Researcher: The surface this antibody Fv covers is a patch of strands, flanking helices and loops on large ribosomal subunit protein bL17 from Ureaplasma parvum serovar 3.

The target sequence is: MSYINKPGKTRAWRKMVSRQQVSDVISHGSIVTTKTKAKESQRHVDHLITLAKKNTLASRRAAAAILLGTNQHSADDLLRKLFNELGPKYANRAGGYTRVIKLGNRPGDNTEEAVLQLV

The starting design is: VH: QVQLVQSGAEVKKPGASVKVSCKGSGYDYKYYFIHWVRQAPGQRLEWIGEIFGYGRYEKYNQKFKGRVTLTVDISASTAYMELSSLRSEDTAVYYCARVQYGLAFDIWGQGTLVTVSS VL: DVVMTQSPLSLPVTPGEPASISCRSSQSLLDSYGGNDLNWYLQKPGQSPQLLIYGVSLRASGVPDRFSGSGSGTDFTLKISRVEAEDVGVYYCMQDSEDPNTFGQGTKVEIK

Predicted starting complex, target first:
């Protein structure tokens, strides 16, 4: 009964978990999660990179609404990293900002895990 | 202070093995890849392989596949590189480096001199 | 493997003057998404390498603006607009576009 994806969890709780994973990717460059969550979060990370490349007031506000603080960076630090470092890094790249690396099944419950990382 | 601290210099005979450690501090080791790079005297830097700090994923330069093994001890925040069947050409300084994907090798260990001589 | 070729291999400079280092790859570093993963590292005497430039042209944190990188495809350049005494060391380019990662030979910058 400790698995976080059980039916009946509130939409707000799931939204917060997704935001934290996306923020951790921006902060650390990669995370370990389940294969399913990695694929889901990949779309959101790609969206954040797209916002960073636009680099408008509206895109900054949209990214600020998504990012959370991590162990290493405040939310404001991550916003600066996203727009000042990652946006320019990917300015001439037409997609494919992340990849998913399969790790196989985690011991104990056979859940397939993966690394989601920036390229 | 983000640091990678490597084990000390080693002298080995041809045919032996060496195991170099790389301990991380000041960051959450399990979120990052550790790469291994060597520099023989008078030669360019040469990439050996990478290992994920969480473990369960390694990739090797094909040149070293079969002789090199990368491992990690998550609880000790320490990665290891073991190179077997040593030859004199393996004499080099061996570095570990943290990768922050999206940015590059941002933190390097101090290097470990491995000398292979008869 | 992608071969990275630097020139010059030795670069004596007078303080205050510009320096320029070329790095050429044996194949294009442009990936299918239009990215070039070309980085520059500086190894000062007695030290480990340190990141200087990533993504061709972006300065790492704390790197002075006298350092600039440029290029695309197969031809890349690191420029130092005014060399200072602390800039001495060996400069390496590295490609991160193809496995295995490969480095140039290094360019030793020293004060005349």
């Amino acid at each position: 009964m400790s698995y976080i994806n059980k039916p009946g969890k509130t939409r707000a709780w799931r939204k917060m978990v997704s935001r934290q994973q996306v923020s951790d990717v921006i902060s650390h460059g990669s995370i370990v999660t389940t294969k399913t969550k990695a694929k889901e979060s990949q779309r959101h990370v790609d969206h954040l990179i797209t916002l960073a490349k636009k680099n408008t007031l509206a895109s900054r506000r949209a990214a600020a609404a998504i990012l959370l603080g991590t162990n290493q960076h405040s939310a404001d630090d991550l916003l600066r990293k996203l727009f000042n470092e990652l946006g320019p890094k990917y300015a001439n790249r037409a997609g494919g900002y992340t990849r998913v690396i399969k790790l196989g099944n985690r011991p104990g419950d056979n859940t397939e895990e993966a690394v989601l990382q920036l390229v | 202070q983000v640091q990678l601290v490597q084990s000390g210099a080693e002298v080995k005979k041809p045919g032996a093995s060496v195991k170099v450690s790389c301990k991380g501090s000041g960051y959450d080791y399990k979120y990052y890849f550790i790469h291994w790079v060597r520099q023989a005297p008078g030669q360019r830097l040469e990439w050996i392989g990478e290992i994920f700090g969480y473990g369960r994923y390694e990739k090797y330069n094909q040149k070293f596949k079969g002789r090199v093994t990368l491992t990690v001890d998550i609880s000790a925040s320490t990665a290891y590189m073991e190179l077997s069947s040593l030859r004199s050409e393996d004499t080099a300084v061996y570095y570990c480096a943290r990768v922050q994907y999206g940015l590059a090798f941002d933190i390097w260990g101090q290097g470990t001199l491995v000398t292979v001589s008869s | 493997d992608v071969v990275m070729t630097q020139s010059p291999l030795s670069l004596p400079v007078t303080p205050g003057e510009p320096a320029s280092i070329s790095c050429r790859s044996s194949q294009s570093l442009l990936d299918s998404y239009g990215g070039n993963d070309l980085n520059w590292y500086l190894q000062k005497p007695g030290q480990s390498p340190q990141l200087l430039i990533y993504g061709v042209s972006l300065r790492a944190s704390g790197v002075p603006d006298r350092f600039s990188g440029s290029g695309s495809g197969t031809d890349f350049t690191l420029k130092i607009s005014r060399v200072e005494a602390e800039d001495v060391g060996v400069y390496y380019c590295m490609q991160d576009s193809e496995d295995p990662n490969t480095f140039g030979q290094g360019t030793k910058v020293e004060i005349k």

What holds them together?

Modeller: The structures and binding effects here all come from prediction, not measurement. Numbering is sequential along each chain; binder residues carry VH or VL, and unlabelled residues are the target's. VH Tyr31 and VH Tyr32 meet His28, while aromatic residues of the second VH loop cover Val32, Ile101, Leu103 and Val115. VL Tyr33 lies along the Arg93 loop. Salt bridges join VH Arg56 to Glu113, VL Asp31 to Arg93 and VL Asp37 to Lys89. Each trial is compared with the working design, the best so far.

Researcher: What happens with VH Val99Pro + VH Leu103Gly + VH Ala104Leu + VL Tyr33Gly?

Modeller: Predicted affinity falls. VL Tyr33 normally rests against Arg93, Gly95 and Gly96, and losing its ring plausibly weakens that grip. The variant cannot be placed reliably, however, so its contacts are unknown.

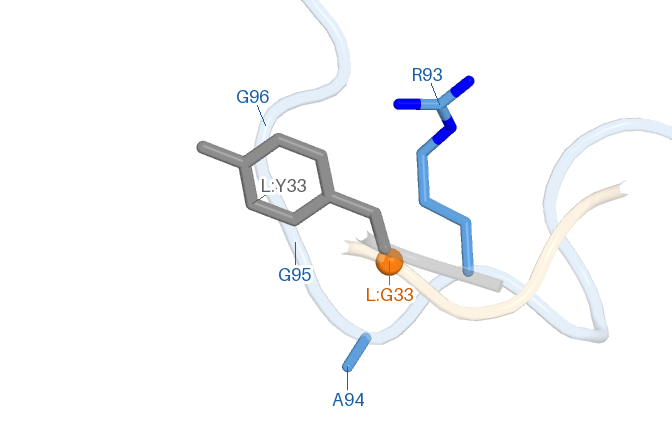
VL Tyr33Gly beside target Arg93 to Gly96, with the old side chain gray, the new residue orange and the target blue. The close-ups each come from a single predicted structure, whose polar contacts are dashed; the description keeps to bonds found in a majority of the models.

Researcher: And VH Tyr32Ala + VH Arg56Asp + VH Gly102Phe + VL Tyr54His?

Modeller: A large predicted loss, with no trustworthy arrangement of the complex. Alanine cannot supply the ring or hydrogen bond that VH Tyr32 offers His28, and VH Asp56 might repel Glu113, which the arginine attracts. No single substitution can be blamed.

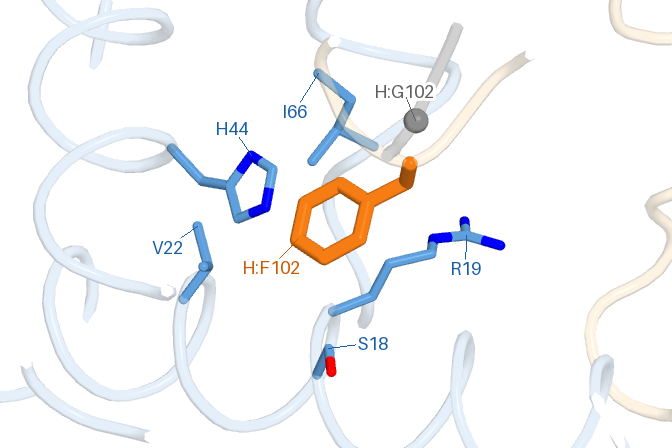
VH Gly102Phe near target Arg19, Val22 and His44, with the old binder overlaid on the new pose.

Researcher: What about VH Asp28Lys + VL Tyr33Asn + VL Asn101Asp?

Modeller: It is far less likely to bind, by the model, and its placement is uncertain. Of the replaced residues, only VL Tyr33 has substantial target contacts, so suspicion again falls on its missing ring.

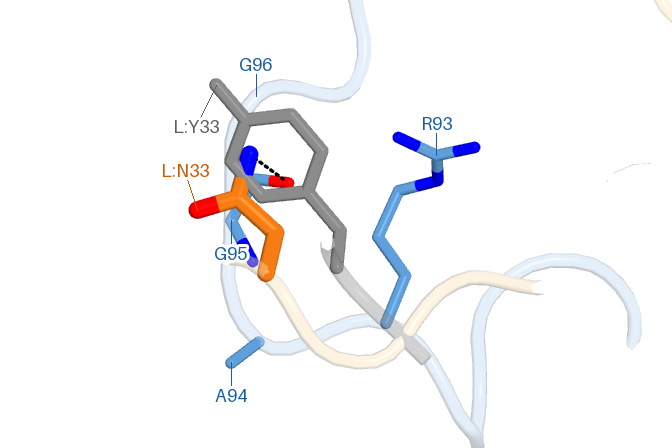
VL Tyr33Asn with target Arg93, Ala94, Gly95 and Gly96.

Researcher: How does VH Tyr31His + VH Gln100Glu + VH Leu103Arg + VL Leu58Val fare?

Modeller: It probably underperforms in silico. VH His31 adds a hydrogen bond to the Ser30 backbone, while VH Glu100 trades one to the Ser27 backbone for a salt bridge with Lys81. VH Arg103 approaches the similarly charged Arg99, and VL Val58 loses touch with Pro88. These mixed changes offer no clear cause.

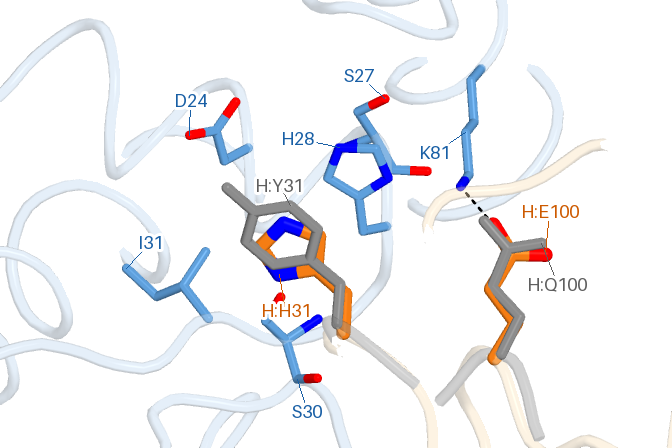
VH Tyr31His + VH Gln100Glu with target Ser27, His28, Ser30 and Lys81.

Researcher: And VH Tyr31Ser + VH Tyr101His + VH Gly102Glu + VL Leu58Trp?

Modeller: This is predicted to diminish binding sharply, and the new contacts are unresolved. It removes tyrosines that lie against His28, Ile31, Gln117 and Leu118. VH Gly102 also skims Leu86 and Leu118, where a charged side chain may fit poorly.

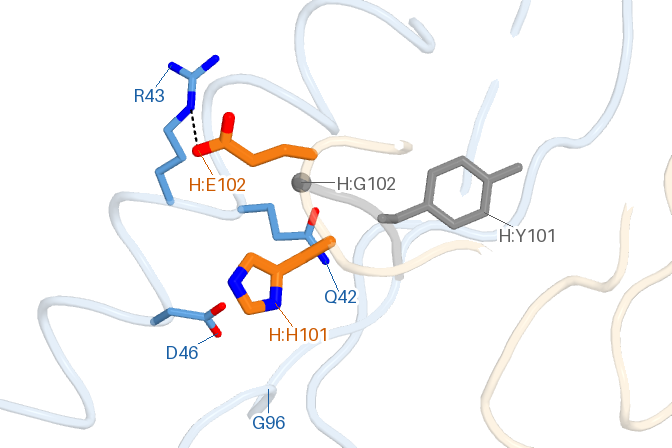
VH Tyr101His + VH Gly102Glu near target Gln42, Arg43 and Asp46, with the old binder overlaid on the new pose.

Researcher: What does VH Asp28Lys + VH Tyr101Phe + VL Gly35Pro + VL Asn101Asp do?

Modeller: Predicted affinity falls. VH Lys28 settles against His28 and Asn71, and VL Pro35 against Asn92. VH Phe101, lacking the hydroxyl, keeps Leu118 but leaves Gln117 for Lys81, Glu85 and Leu86. New contacts alone evidently do not ensure improvement.

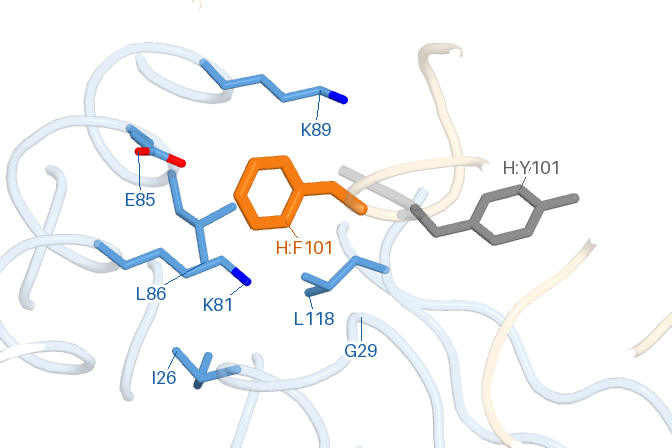
VH Tyr101Phe with target Lys81, Glu85, Leu86 and Leu118.

Researcher: What of VH Tyr31Arg + VH Tyr54Ile + VH Tyr101Phe + VL Gly34Tyr?

Modeller: It underperforms badly in silico. Tyrosines touching His28, Val32 and Leu118 change together, and a bulky ring replaces a glycine near Asn92. Lost fit or crowding could contribute, but there is no dependable structure to judge from.

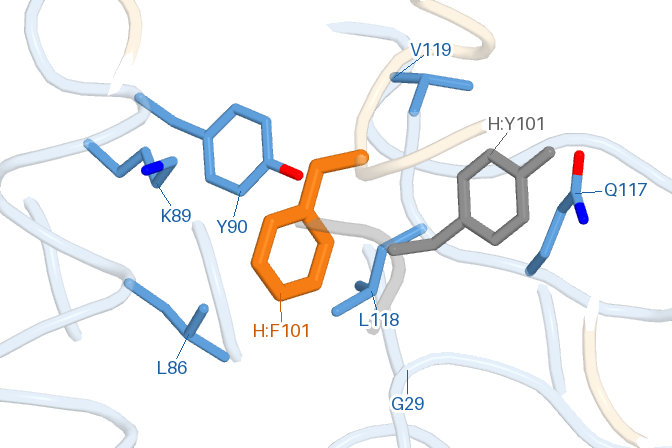
VH Tyr101Phe with target Leu86, Gln117 and Leu118.

Researcher: And VH Tyr31His + VH Phe52His + VH Leu103Lys?

Modeller: Predicted affinity is about unchanged, so the starting sequence remains the working design. Both histidines hydrogen-bond to Ser30, and VH His52 keeps Val115 but gives up Val32. VH Lys103 finds no lasting partner. Polar gains may offset lost hydrophobic contact.

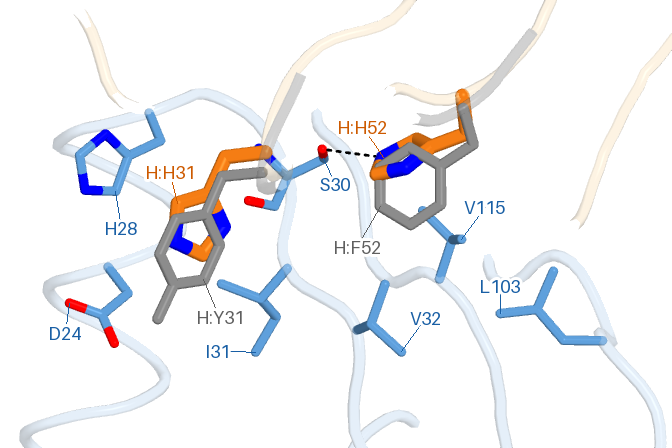
VH Tyr31His + VH Phe52His with target Ser30, Val32 and Val115.

Researcher: How about VH Gly26Tyr + VH Tyr57Trp + VL Tyr33Ser + VL Asp37Trp?

Modeller: A large predicted loss, without a reliable placement. VL gives up both its ring against the Arg93 loop and its charge partner for Lys89. Either could matter, as could the added bulk.

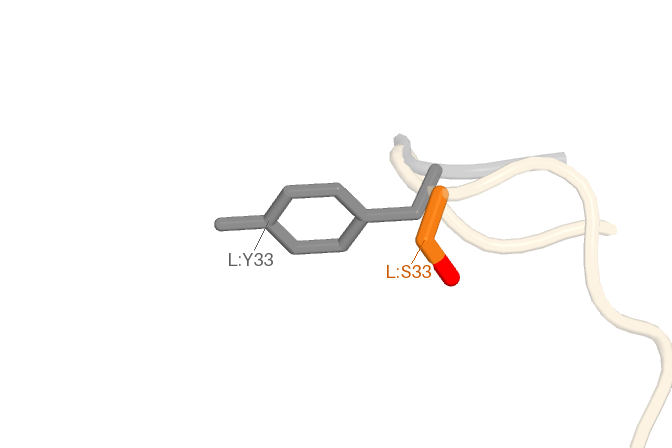
VL Tyr33Ser, with the old binder overlaid on the new pose and no target residue near enough to draw.

Researcher: What happens with VH Tyr31His + VH Gln100His + VL Leu30Val + VL Leu58Val?

Modeller: Predicted affinity rises sharply, and this becomes the working design. VH His31 keeps Ser30 and Ile31, exchanging contact with His28 for a hydrogen bond to the Val32 backbone. VL Val58 adds Glu85 to Pro88 and Lys89. VH His100 loses the Ser27 bond, and VL Val30 stays off the target. Elsewhere, VH Phe33 gains Val115 and VH Tyr54 gains Glu113, while VH Arg56 releases Gly104 and Arg106. Since VH His31 and VL Val58 also appear together in a probable loss, the benefit seems to depend on the accompanying substitutions.

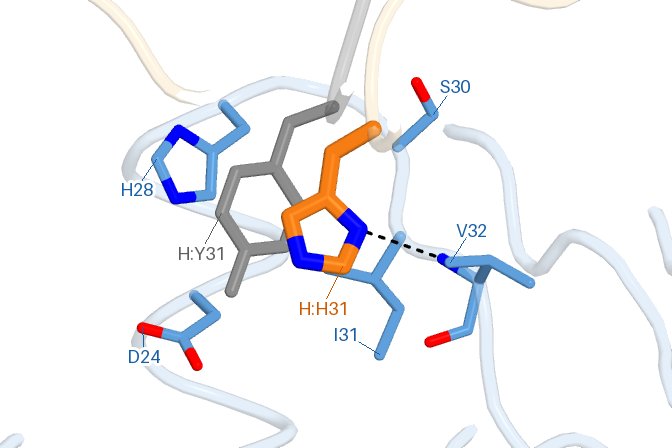
VH Tyr31His with target His28, Ser30, Ile31 and Val32.

Researcher: And VH His31Tyr + VH Phe52Leu + VH His100Gln + VH Asp106Gln?

Modeller: That is less likely to bind, by the model. VH Tyr31 recovers His28 but loses the Val32 backbone bond. VH Leu52 touches only Leu103, whereas phenylalanine also spans Val32 and Val115. The hold on the strands may therefore be looser.

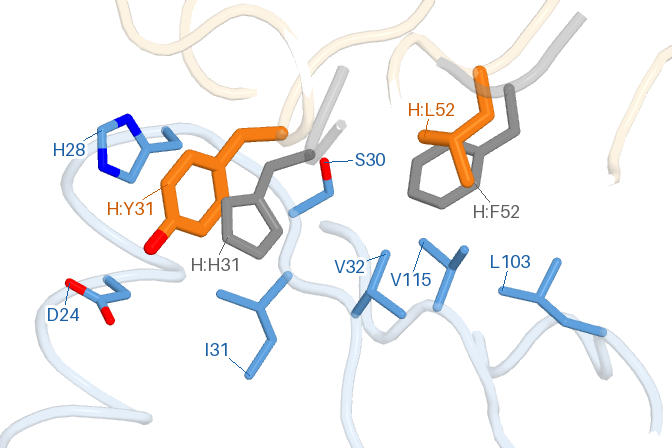
VH His31Tyr + VH Phe52Leu with target His28, Val32, Leu103 and Val115.

Researcher: What about VH His31Tyr + VH Phe33Trp + VH His100Thr + VL Gly35Tyr?

Modeller: Predicted affinity falls steeply, and no credible complex emerges. Both new histidines disappear. VH Phe33 already fits against Ile101, Val115 and Gln117, so tryptophan might crowd that spot, though the trial does not isolate it.

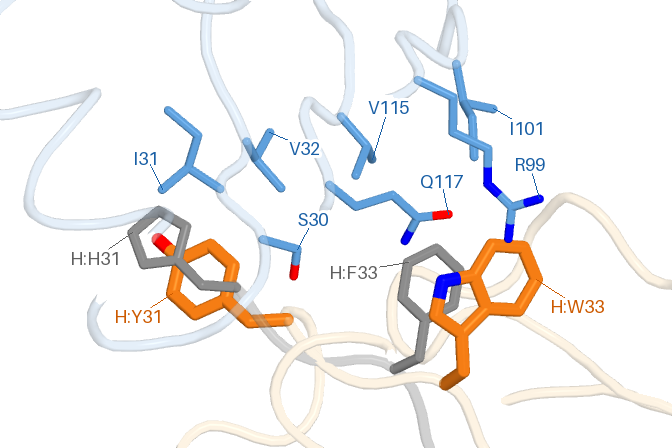
VH His31Tyr + VH Phe33Trp with target Val32, Ile101, Val115 and Gln117.

Researcher: How does VH Asp28Ser + VH Phe52Leu + VL Tyr33Asn + VL Val58Leu fare?

Modeller: It underperforms by a wide margin in silico. VL Asn33 preserves the Arg93 contact and the backbone bond with Ala94 but uncovers Gly95 and Gly96. Glycines expose flat backbone, which probably suits a ring better. VL Leu58 also loses Glu85, while VH Leu52 keeps its neighbours.

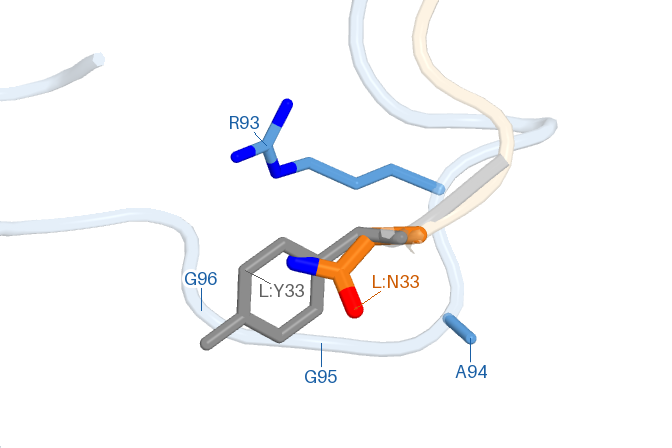
VL Tyr33Asn beside target Arg93 to Gly96.

Researcher: And VH Leu103Arg + VH Asp106Gly + VL Asn36Ser?

Modeller: This is predicted to boost binding, and all three substitutions enter the working design. None of the old residues consistently touches the target, and the only new encounter puts VH Arg103 near Arg99, a like charge. The contacts do not explain the gain.

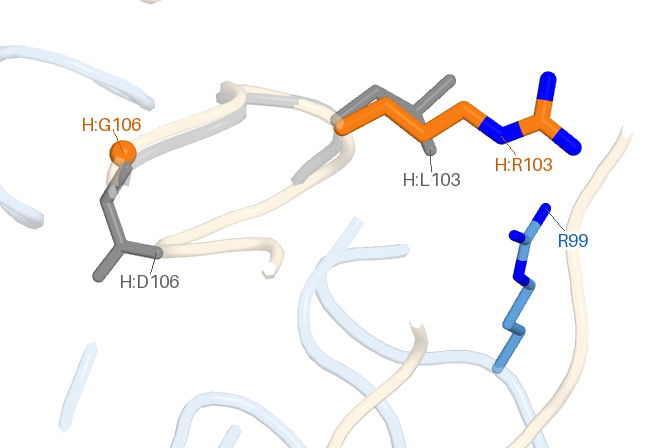
VH Leu103Arg + VH Asp106Gly with target Arg99.

Researcher: What does VH Phe52Leu + VH His100Gln + VL Val58Leu do?

Modeller: It gives a predicted loss. In the working design, VH His100 now hydrogen-bonds to Glu85 and VL Val58 leans on it. Both contacts vanish, as does the bond from VH Tyr101 to the Ile26 backbone. VH Leu52 retains its partners, so releasing Glu85 is a plausible cause.

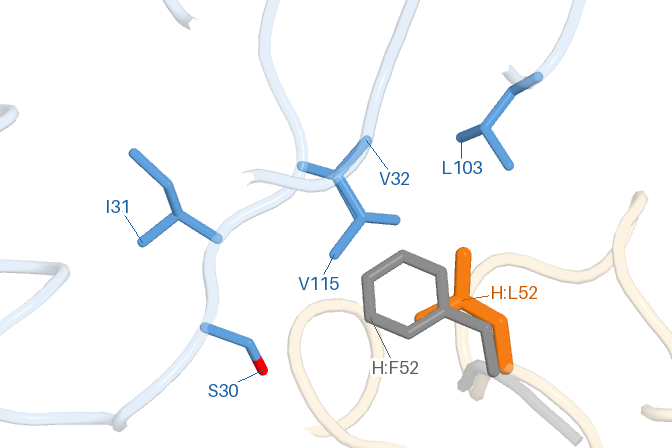
VH Phe52Leu with target Val32, Leu103 and Val115.

Researcher: What about VH Asp28Leu + VH Tyr29Phe + VH Val99Pro + VL Ser97Thr?

Modeller: It slightly outperforms the working design in silico and replaces it. VH Leu28 rests against His28, which aspartate only grazes, although VH His31 loses its own contact there. A nonpolar neighbour may suit that ring. The other substitutions make no sustained contact but could act indirectly.

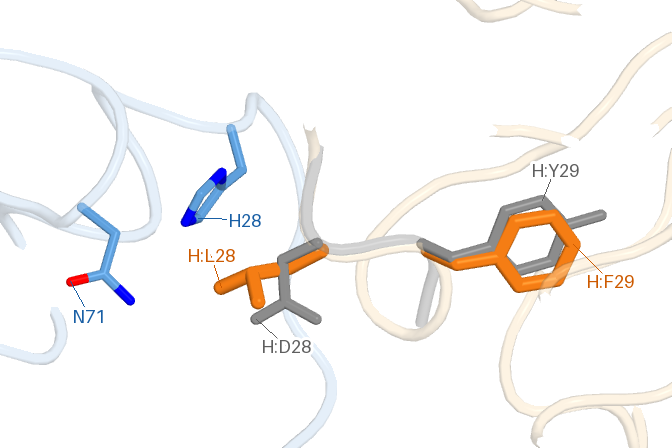
VH Asp28Leu + VH Tyr29Phe with target His28 and Asn71.

Researcher: Which design is best overall?

Modeller: That last one, with a confidently modelled interface and a large predicted gain over the start. It carries Asp28Leu + Tyr29Phe + Tyr31His + Val99Pro + Gln100His + Leu103Arg + Asp106Gly in VH, and Leu30Val + Asn36Ser + Leu58Val + Ser97Thr in VL.

Its sequence is: VH: QVQLVQSGAEVKKPGASVKVSCKGSGYLFKHYFIHWVRQAPGQRLEWIGEIFGYGRYEKYNQKFKGRVTLTVDISASTAYMELSSLRSEDTAVYYCARPHYGRAFGIWGQGTLVTVSS VL: DVVMTQSPLSLPVTPGEPASISCRSSQSLVDSYGGSDLNWYLQKPGQSPQLLIYGVSVRASGVPDRFSGSGSGTDFTLKISRVEAEDVGVYYCMQDTEDPNTFGQGTKVEIK

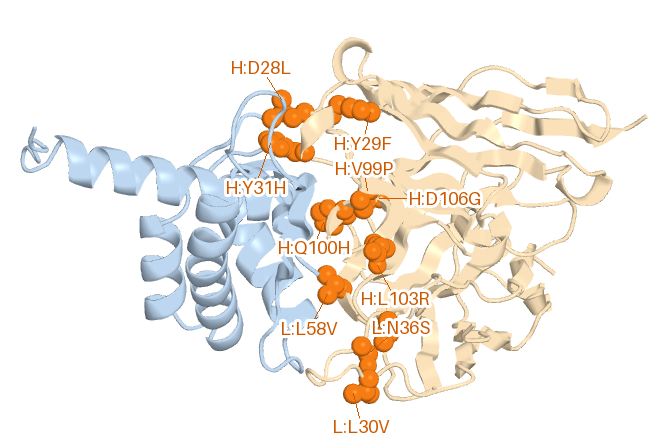
The final complex, with the target pale blue, the binder pale orange and side chains that differ from the start as orange spheres.

Researcher: What does this target want from a binder?

Modeller: The predictions favor aromatic cover over the hydrophobic strand residues, from VH Phe33, VH Phe52, VH Tyr54 and VH Tyr57. They also favor VH Tyr32 at His28, VH Tyr101 at Leu118 and VL Tyr33 across the glycine-rich loop. Complementary charges face Lys89, Arg93 and Glu113. VH His31 bonding to the strand backbone is favored in combination with VH His100 and VL Val58 around Glu85.

They disfavor shrinking VL Tyr33, replacing VH Tyr101, putting leucine at VH 52, removing the salt bridges or enlarging glycines at the interface. Because every trial combines substitutions, these preferences are inferences from recurring patterns and contacts.